The target is a YdhG-like domain-containing protein from Actinomycetes, and the chain used here may represent a single domain of it.

Target sequence: MGDGTAVHEWLGGLDAQGRGRAEELSALVLSADPRLEQAIKWGRLTFTTADDWHHWLCGIAVTKKGVKLVFHKGALLEDPQRVLIGSGRYVREVSAEAALRQAEDTVALVRSAIAHQTDMLE

The binder is a nanobody (VHH) of 118 residues, with this starting sequence: QVQLVESGGGMVQPGGSLRLSCAASGFSISKALMSWVRRAPGKGPEWVSTILHFIDKKNYADSVKGRFTISRDNAKNTLYLQMNSLKPEDTALYYCAAYEIRIATQHWGQGTQVTVSS

Backbone model:
């Protein structure tokens, strides 16, 4: 289940290019596991499992600079192919274009986030 | 009215093969994220495979990689799962799942039983 109406409305508020990229990126994320749930949280299309919005996994951000997938605990993820970028303490991200180009690696990152969903931050 | 109808399940010996089909109606699978999910006795759902709709990209769970092949026929509006080298641990109820991206809506079939035993 998800917040289908809010998600549909959020997508509808994007320009055509941003909407297309967000739709493709969301399909890629959702393809990782059928337990994934999505909702609009903090202005983003946000993903979790088990209705656990305290330990959400990632979100899709749309800005003037483009569409990207953001892992708020990205520093904890195994990223052997170095798909993620960012130098902050926890947050890592990948552009929609790069995520789609490296689709298998991106799916693996989403699955790693699911496997570590309740892991504690230091 | 959206409907997903799975078929092709049955009983087969270890090492055997089966081909599952999922006939969709009420929407186009060319516009949906299509997946197979299975539920073994006493266990929760386990994702098996997904095929993306906007590119021909297929993903598999490690437990089935190399043995199962997902495919689709957009003209027949049908999703397939070719299952080879079947093992007793593949015994499960197999569900077709469709996520219509544009309207953010998930659909499920009723499932088809696959039993792998001597």
């Amino acid at each position: 289940m998800g917040d289908g109406t809010a998600v549909h409305e959020w997508l509808g508020g994007l320009d055509a290019q941003g909407r297309g990229r967000a739709e493709e990126l969301s399909a890629l994320v959702l393809s990782a596991d059928p337990r994934l749930e999505q909702a609009i949280k903090w202005g983003r299309l946000t993903f979790t499992t088990a209705d656990d919005w305290h330990h959400w996994l990632c979100g899709i951000a749309v800005t003037k600079k483009g569409v990207k997938l953001v892992f708020h605990k990205g520093a904890l993820l195994e990223d052997p192919q170095r798909v993620l970028i960012g130098s902050g303490r926890y947050v890592r991200e990948v552009s929609a274009e790069a995520a789609l180009r490296q689709a298998e690696d991106t799916v693996a990152l989403v699955r790693s986030a699911i496997a570590h969903q309740t892991d504690m931050l230091e | 009215q959206v409907q997903l109808v799975e078929s092709g399940g049955g009983m087969v010996q270890p090492g055997g093969s089966l081909r599952l089909s999922c006939a969709a109606s009420g929407f186009s699978i060319s516009k949906a994220l299509m997946s197979w999910v299975r539920r073994a006795p006493g266990k929760g759902p386990e994702w098996v495979s997904t095929i993306l709709h906007f590119i021909d990209k297929k993903n598999y769970a490690d437990s089935v990689k190399g043995r199962f092949t997902i495919s689709r026929d957009n003209a027949k509006n049908t999703l397939y799962l070719q299952m080879n080298s079947l093992k007793p641990e593949d015994t499960a109820l197999y569900y077709c799942a469709a996520y219509e991206i544009r309207i953010a809506t998930q659909h499920w079939g009723q499932g088809t039983q696959v039993t792998v035993s001597s």

The site is mostly helical. It takes in the target's N-terminal helix around His8, a helical stretch from Arg19 to Ala32 and another from Leu100 to Arg111, together with Pro34 in a loop and Gln38 in a strand. Both chains are numbered sequentially, without an antibody scheme. All structures and effects described here come from computational prediction, and none has been measured. Each step edits the template, meaning the best design up to that point.

The first step, I101N in CDR3, is predicted to impair binding. The binder's Ile101 lies against Glu23 and Ala27 of the target, whereas Asn101 reaches only Glu23, and the binder's Leu33 and Asn59 both lose touch with target Ser31. A polar amide is probably a poor partner for the methyl group of Ala27.

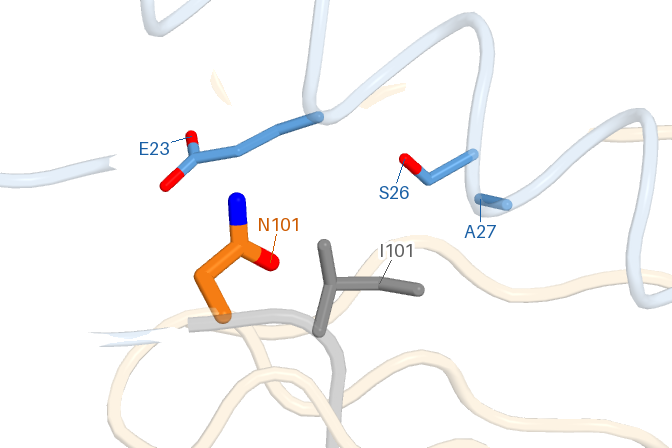
I101N is shown beside target Glu23, Ser26 and Ala27, with the old side chain in gray, the new one in orange and the target's residues in blue. In every panel, a dashed line is a polar contact in that particular model; the description keeps to bonds found in a majority of the models.

At the next CDR3 position, R102T is also predicted to impair binding. The binder's Arg102 makes a backbone hydrogen bond to target His8, although its charge sits close to that of target Arg19. With threonine the model finds no reliable placement, so removing the like charge does not appear to be enough in itself.

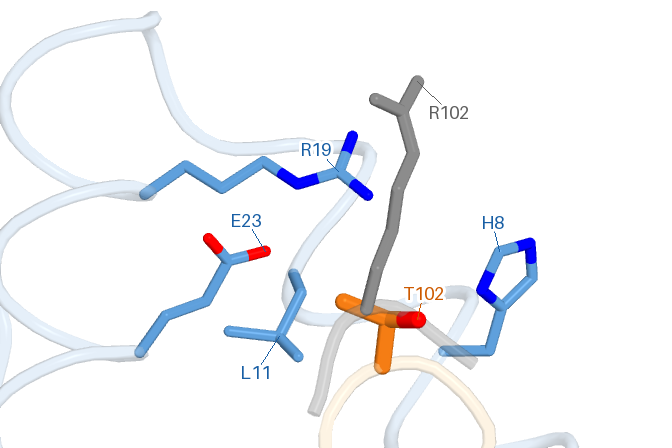
R102T is shown with target His8, Leu11, Arg19 and Glu23.

For I101E, the prediction is that binding is severely impaired. The isoleucine's packing against target Glu23 and Ala27 gives way to an uncertain binding mode. A carboxylate placed next to Glu23 would plausibly be repelled.

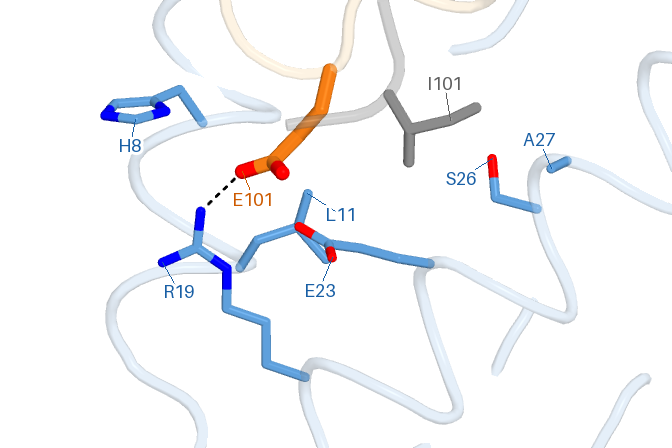
I101E is shown among target residues including Arg19, Glu23 and Ala27.

I101T is predicted to improve binding and enters the template. Thr101 only grazes target Leu11, Glu23 and Ala27, and the hydrogen bond from binder Asn59 to target Ser31 disappears, so the contacts do not explain the gain. Unlike asparagine and glutamate, threonine keeps the β-branched shape of isoleucine, which may suit this position.

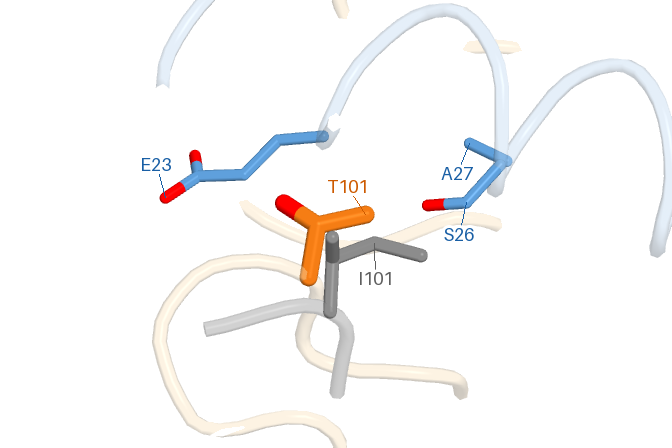
I101T is shown beside target Glu23, Ser26 and Ala27.

Further along CDR3, I103P is predicted to impair binding greatly. The binder's Ile103 rests on target His8, while the proline variant cannot be placed with confidence. Proline restricts the backbone and lacks an amide hydrogen, so it may distort the loop as well as remove a contact.

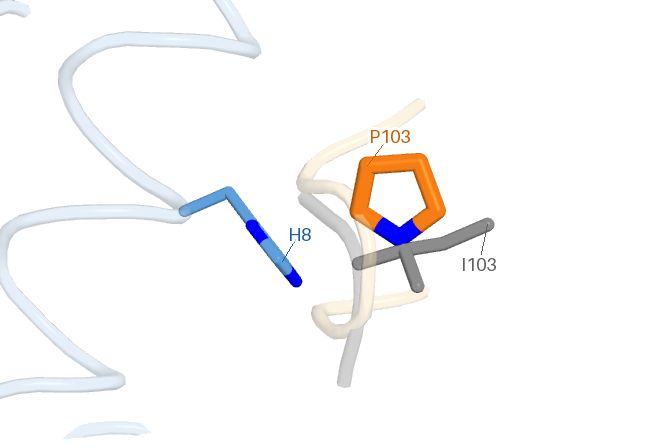
I103P is shown next to target His8.

The paired edit T101W/Q106E is predicted to leave binding much impaired. In the template, binder Thr101 brushes target Leu11, Glu23 and Ala27, and binder Gln106 lies against target Met1. No dependable arrangement emerges for the variant. The bulky indole may not fit, but its effect cannot be separated from that of the new charge.

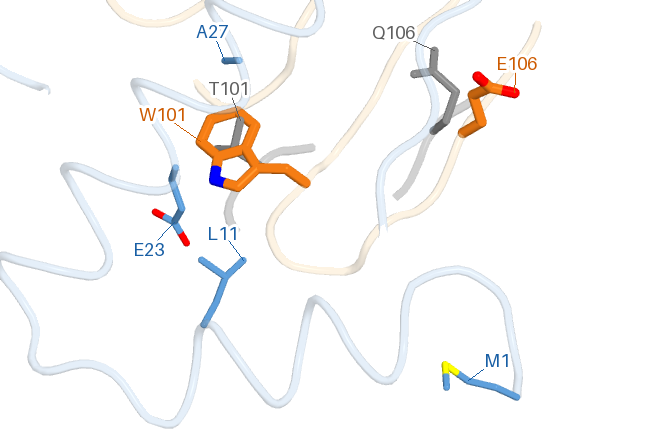
T101W/Q106E is shown with target Met1, Leu11, Glu23 and Ala27.

L52V/R102Y, spanning CDR2 and CDR3, is predicted to improve binding, and both edits are carried forward. In the outgoing template, binder Arg102 makes a backbone hydrogen bond to target Arg19. Tyr102 instead lies against the target's His8, Leu11, Gly12, Arg19 and Glu23, with backbone hydrogen bonds to His8 and Glu23. Meanwhile, shortening binder Leu52 to valine trades packing on target Ala27 and Leu28 for a glancing contact with Ser31. A neutral aromatic ring bridging two helices is an attractive explanation, although neither edit is tested alone.

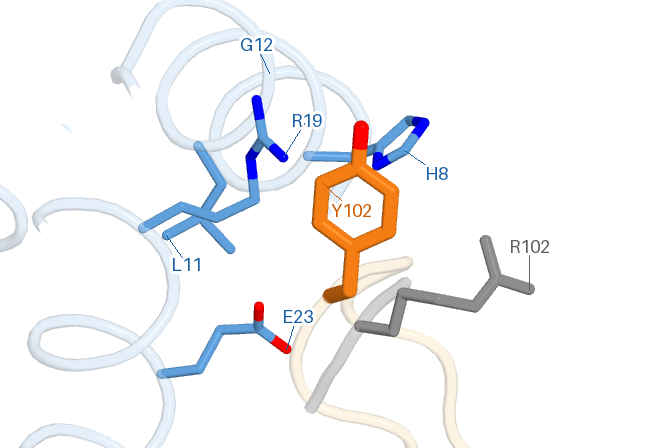
R102Y is shown with target His8, Leu11, Gly12, Arg19 and Glu23.

In CDR2, K57D is predicted to impair binding sharply. The binder's Lys57 forms a salt bridge with target Glu104 and lies along that residue and Val107, close to the like charge of target Arg111. The aspartate variant has no well-defined placement, probably because it sets one acid against another.

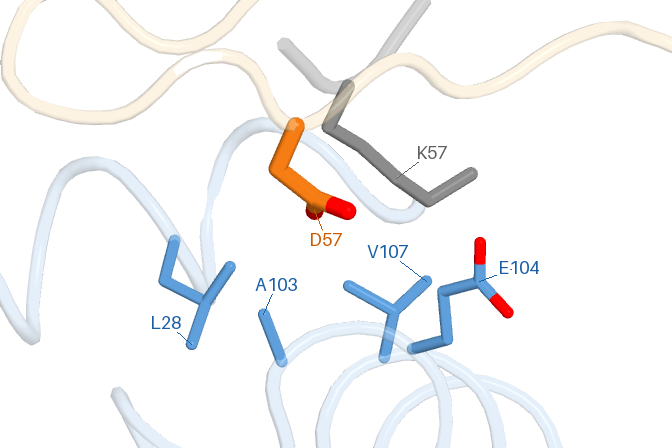
K57D is shown with target Leu28, Ala103, Glu104 and Val107.

Binding is predicted to be heavily impaired by F54R, in the same loop. The binder's Phe54 covers target Glu24 and Leu100. With arginine the nanobody docks differently, and Arg54 forms a salt bridge with target Glu23 while lying against the similarly charged Arg19. The new ion pair apparently cannot make up for the lost aromatic packing.

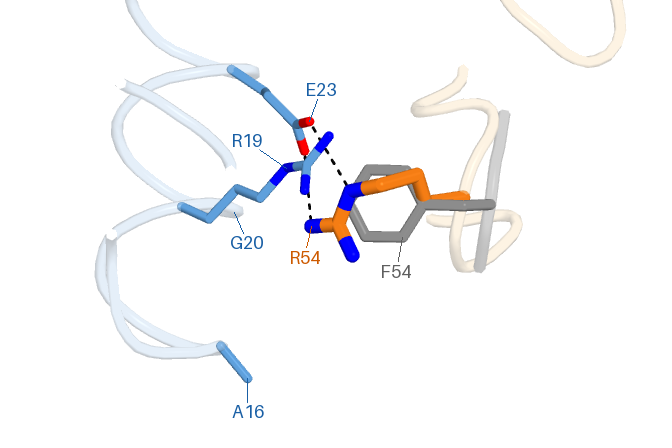
F54R is shown near target Ala16, Arg19, Gly20 and Glu23, with the old binder superimposed on the new pose.

K57L is predicted to improve binding and becomes part of the template. Leu57 still touches target Glu104, but gives up the salt bridge and the contact with target Val107, and no longer holds a positive charge near target Arg111. Elsewhere, target Ser31 gains packing from binder Thr50 and a hydrogen bond from binder Asn59. The salt bridge thus seems dispensable, and a neutral side chain may be the best compromise between oppositely charged target residues.

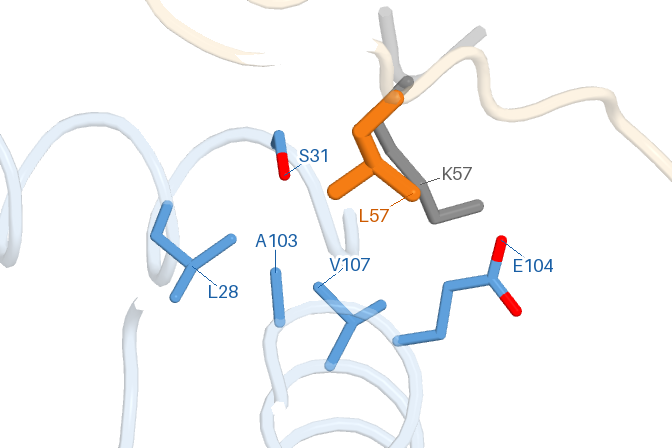
K57L is shown with target Leu28, Ser31, Ala103, Glu104 and Val107.

Back in CDR3, A104T is predicted to impair binding substantially. Like the alanine, Thr104 sits against target Gly4 and Val7, and it adds a hydrogen bond to the Gly4 backbone. However, binder Thr101 loses the hydrogen bond and packing it has by now established with target Glu23, and binder Tyr102 loses its backbone bond to target His8. The larger side chain probably displaces the loop, costing more than it adds.

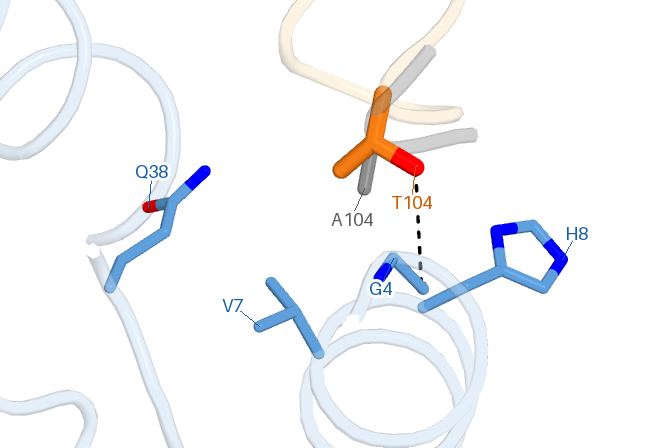
A104T is shown with target Gly4, Val7, His8 and Gln38.

With Y99H, also in CDR3, the model predicts impaired binding. Histidine preserves the tyrosine's contact with target Leu30 but lacks its hydrogen bond to target Gln38, presumably because it is shorter. The binder's Thr101 and Tyr102 also lose their hydrogen bonds to target Glu23, which suggests that Tyr99 helps to position the loop.

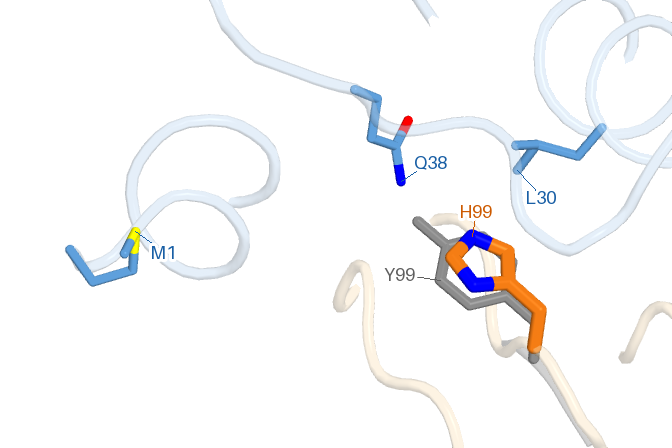
Y99H is shown with target Met1, Leu30 and Gln38.

L33N/A104I, which alters CDR1 and CDR3, is predicted to impair binding severely. The binder's Leu33 spans target Ala27, Leu30 and Ser31, whereas Asn33 offers only a hydrogen bond to the Ala27 backbone. Binder Ile104 keeps the alanine's contacts with target Gly4 and Val7. The framework gains contacts around target Pro34 and Arg35, while binder Asn59 and Thr101 lose their hydrogen bonds. Lost hydrophobic packing, crowding at binder position 104, or both could be responsible.

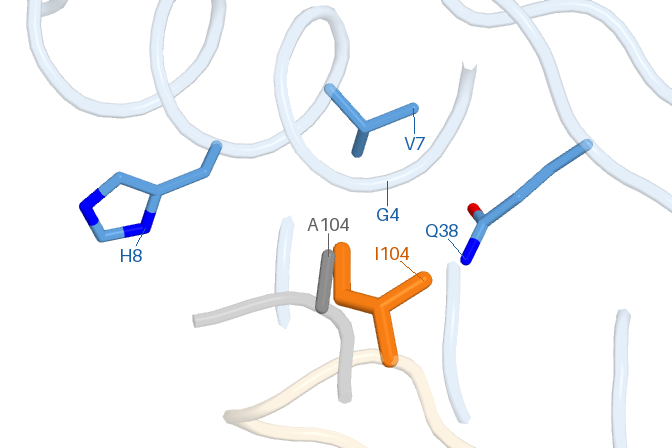
A104I is shown with target Gly4, Val7, His8 and Gln38.

N59F in CDR2 leaves predicted binding essentially unchanged, and the template keeps asparagine. The hydrogen bonds from binder Asn59 to the backbone and side chain of target Ser31 are exchanged for ring contacts with target Ser31, Val107 and Arg111. The polar and nonpolar arrangements appear to be of similar worth.

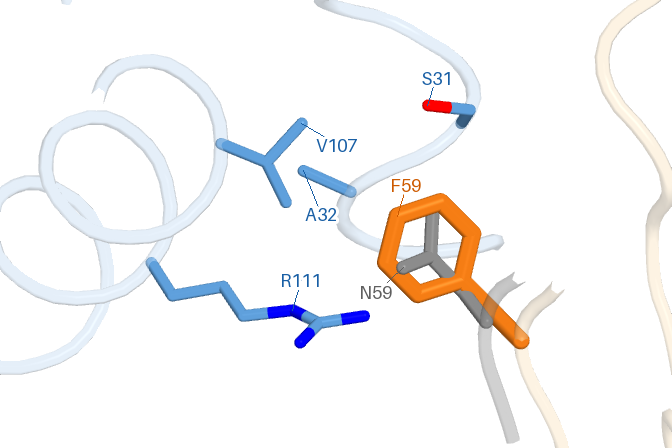
N59F is shown with target Ser31, Ala32, Val107 and Arg111.

T101I makes no appreciable difference to predicted binding, so threonine stays. Both residues lie against target Glu23 and Ala27. Isoleucine cannot supply the hydroxyl's hydrogen bond to Glu23, and binder Tyr102 loses its backbone bond to the same residue while gaining contact with target Gly12. The earlier advantage of threonine therefore seems to depend on the surrounding sequence.

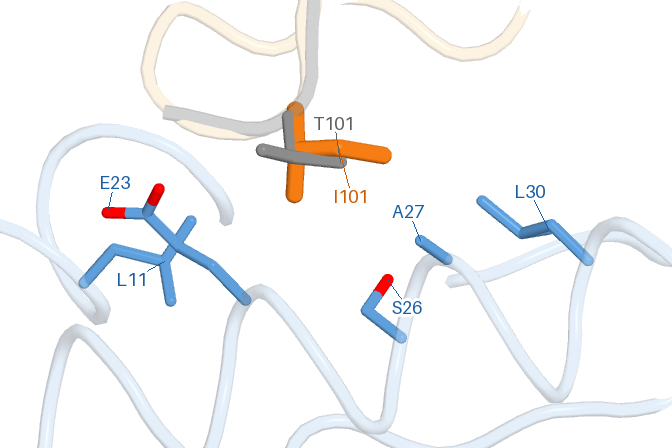
T101I is shown with target Leu11, Glu23, Ser26, Ala27 and Leu30.

Together, the CDR3 edits Y99T/Q106Y are predicted to impair binding greatly. Binder Thr99 makes no lasting contact where tyrosine engages target Leu30 and Gln38. Binder Tyr106 hydrogen-bonds to the backbone of target Leu36, whereas the glutamine has no stable partner in this template. Hydrogen bonds from binder Asn59 and Thr101 are lost as well. The result agrees with the cost of replacing Tyr99 by histidine, though either edit may contribute.

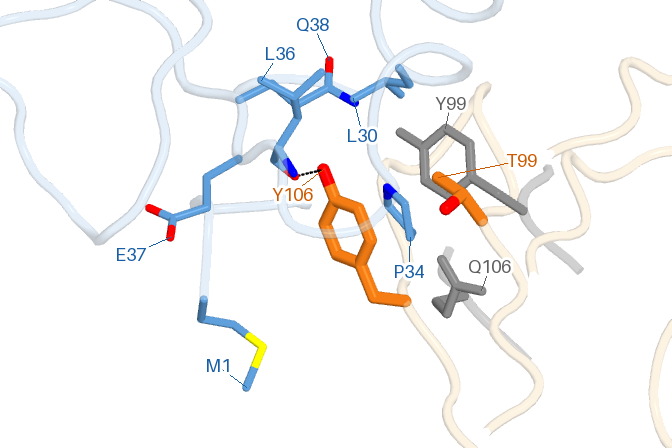
Y99T/Q106Y is shown with target residues including Leu30, Pro34, Leu36 and Gln38.

F54K in CDR2 is predicted to impair binding strongly. In this template binder Phe54 touches target Glu24, Ala27 and Leu100, and lysine retains only Glu24. As with arginine, a flexible cation seems a poor substitute for the ring on this partly hydrophobic patch, despite the acids nearby.

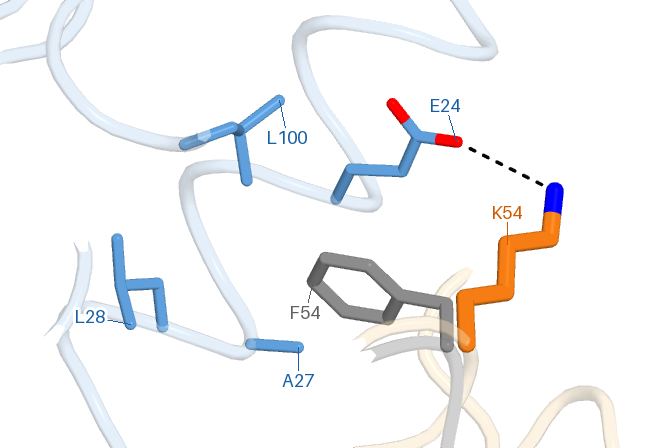
F54K is shown with target Glu24, Ala27, Leu28 and Leu100.

The best design of the series carries L52V/K57L/I101T/R102Y. It is predicted to bind far better than the starting nanobody, and its interface is modelled with moderate confidence.

Final sequence: QVQLVESGGGMVQPGGSLRLSCAASGFSISKALMSWVRRAPGKGPEWVSTIVHFIDLKNYADSVKGRFTISRDNAKNTLYLQMNSLKPEDTALYYCAAYETYIATQHWGQGTQVTVSS

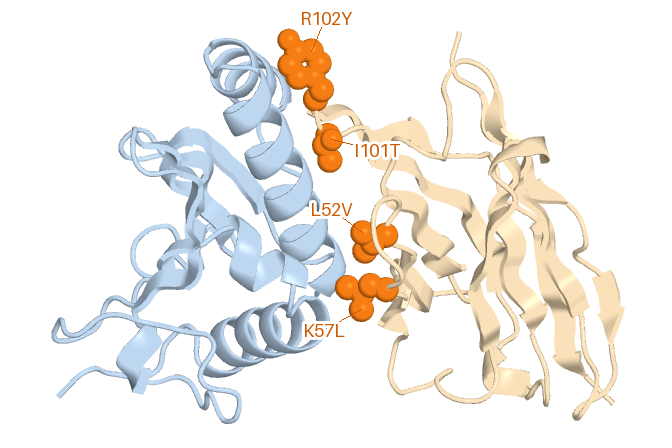
The whole final complex is shown with the target in pale blue, the binder in pale orange and the side chains that differ from the start as orange spheres.

Overall, the predictions favor a binder that meets these helices with uncharged, closely fitting side chains. In CDR3 they favor Tyr99 against target Leu30 and Gln38, a β-branched threonine or isoleucine at 101 beside target Glu23 and Ala27, and a small alanine at 104 against target Gly4 and Val7. Binder Tyr102, favored in combination with Val52, bridges the helices bearing target His8 and Arg19. In CDR2 they favor an aromatic Phe54 over target Glu24 and Leu100 and a neutral Leu57 beside target Glu104, while position 59 accepts either asparagine or phenylalanine. Leu33 in CDR1 covers target Ala27 to Ser31, although its contribution is not isolated.

On the binder, the predictions argue against acids at 57 or 101, cations at 54, asparagine at 101, threonine at 102, proline at 103, added bulk at 104 and shorter replacements for Tyr99. In these models, a new hydrogen bond or salt bridge does not pay when it comes at the expense of the surrounding fit.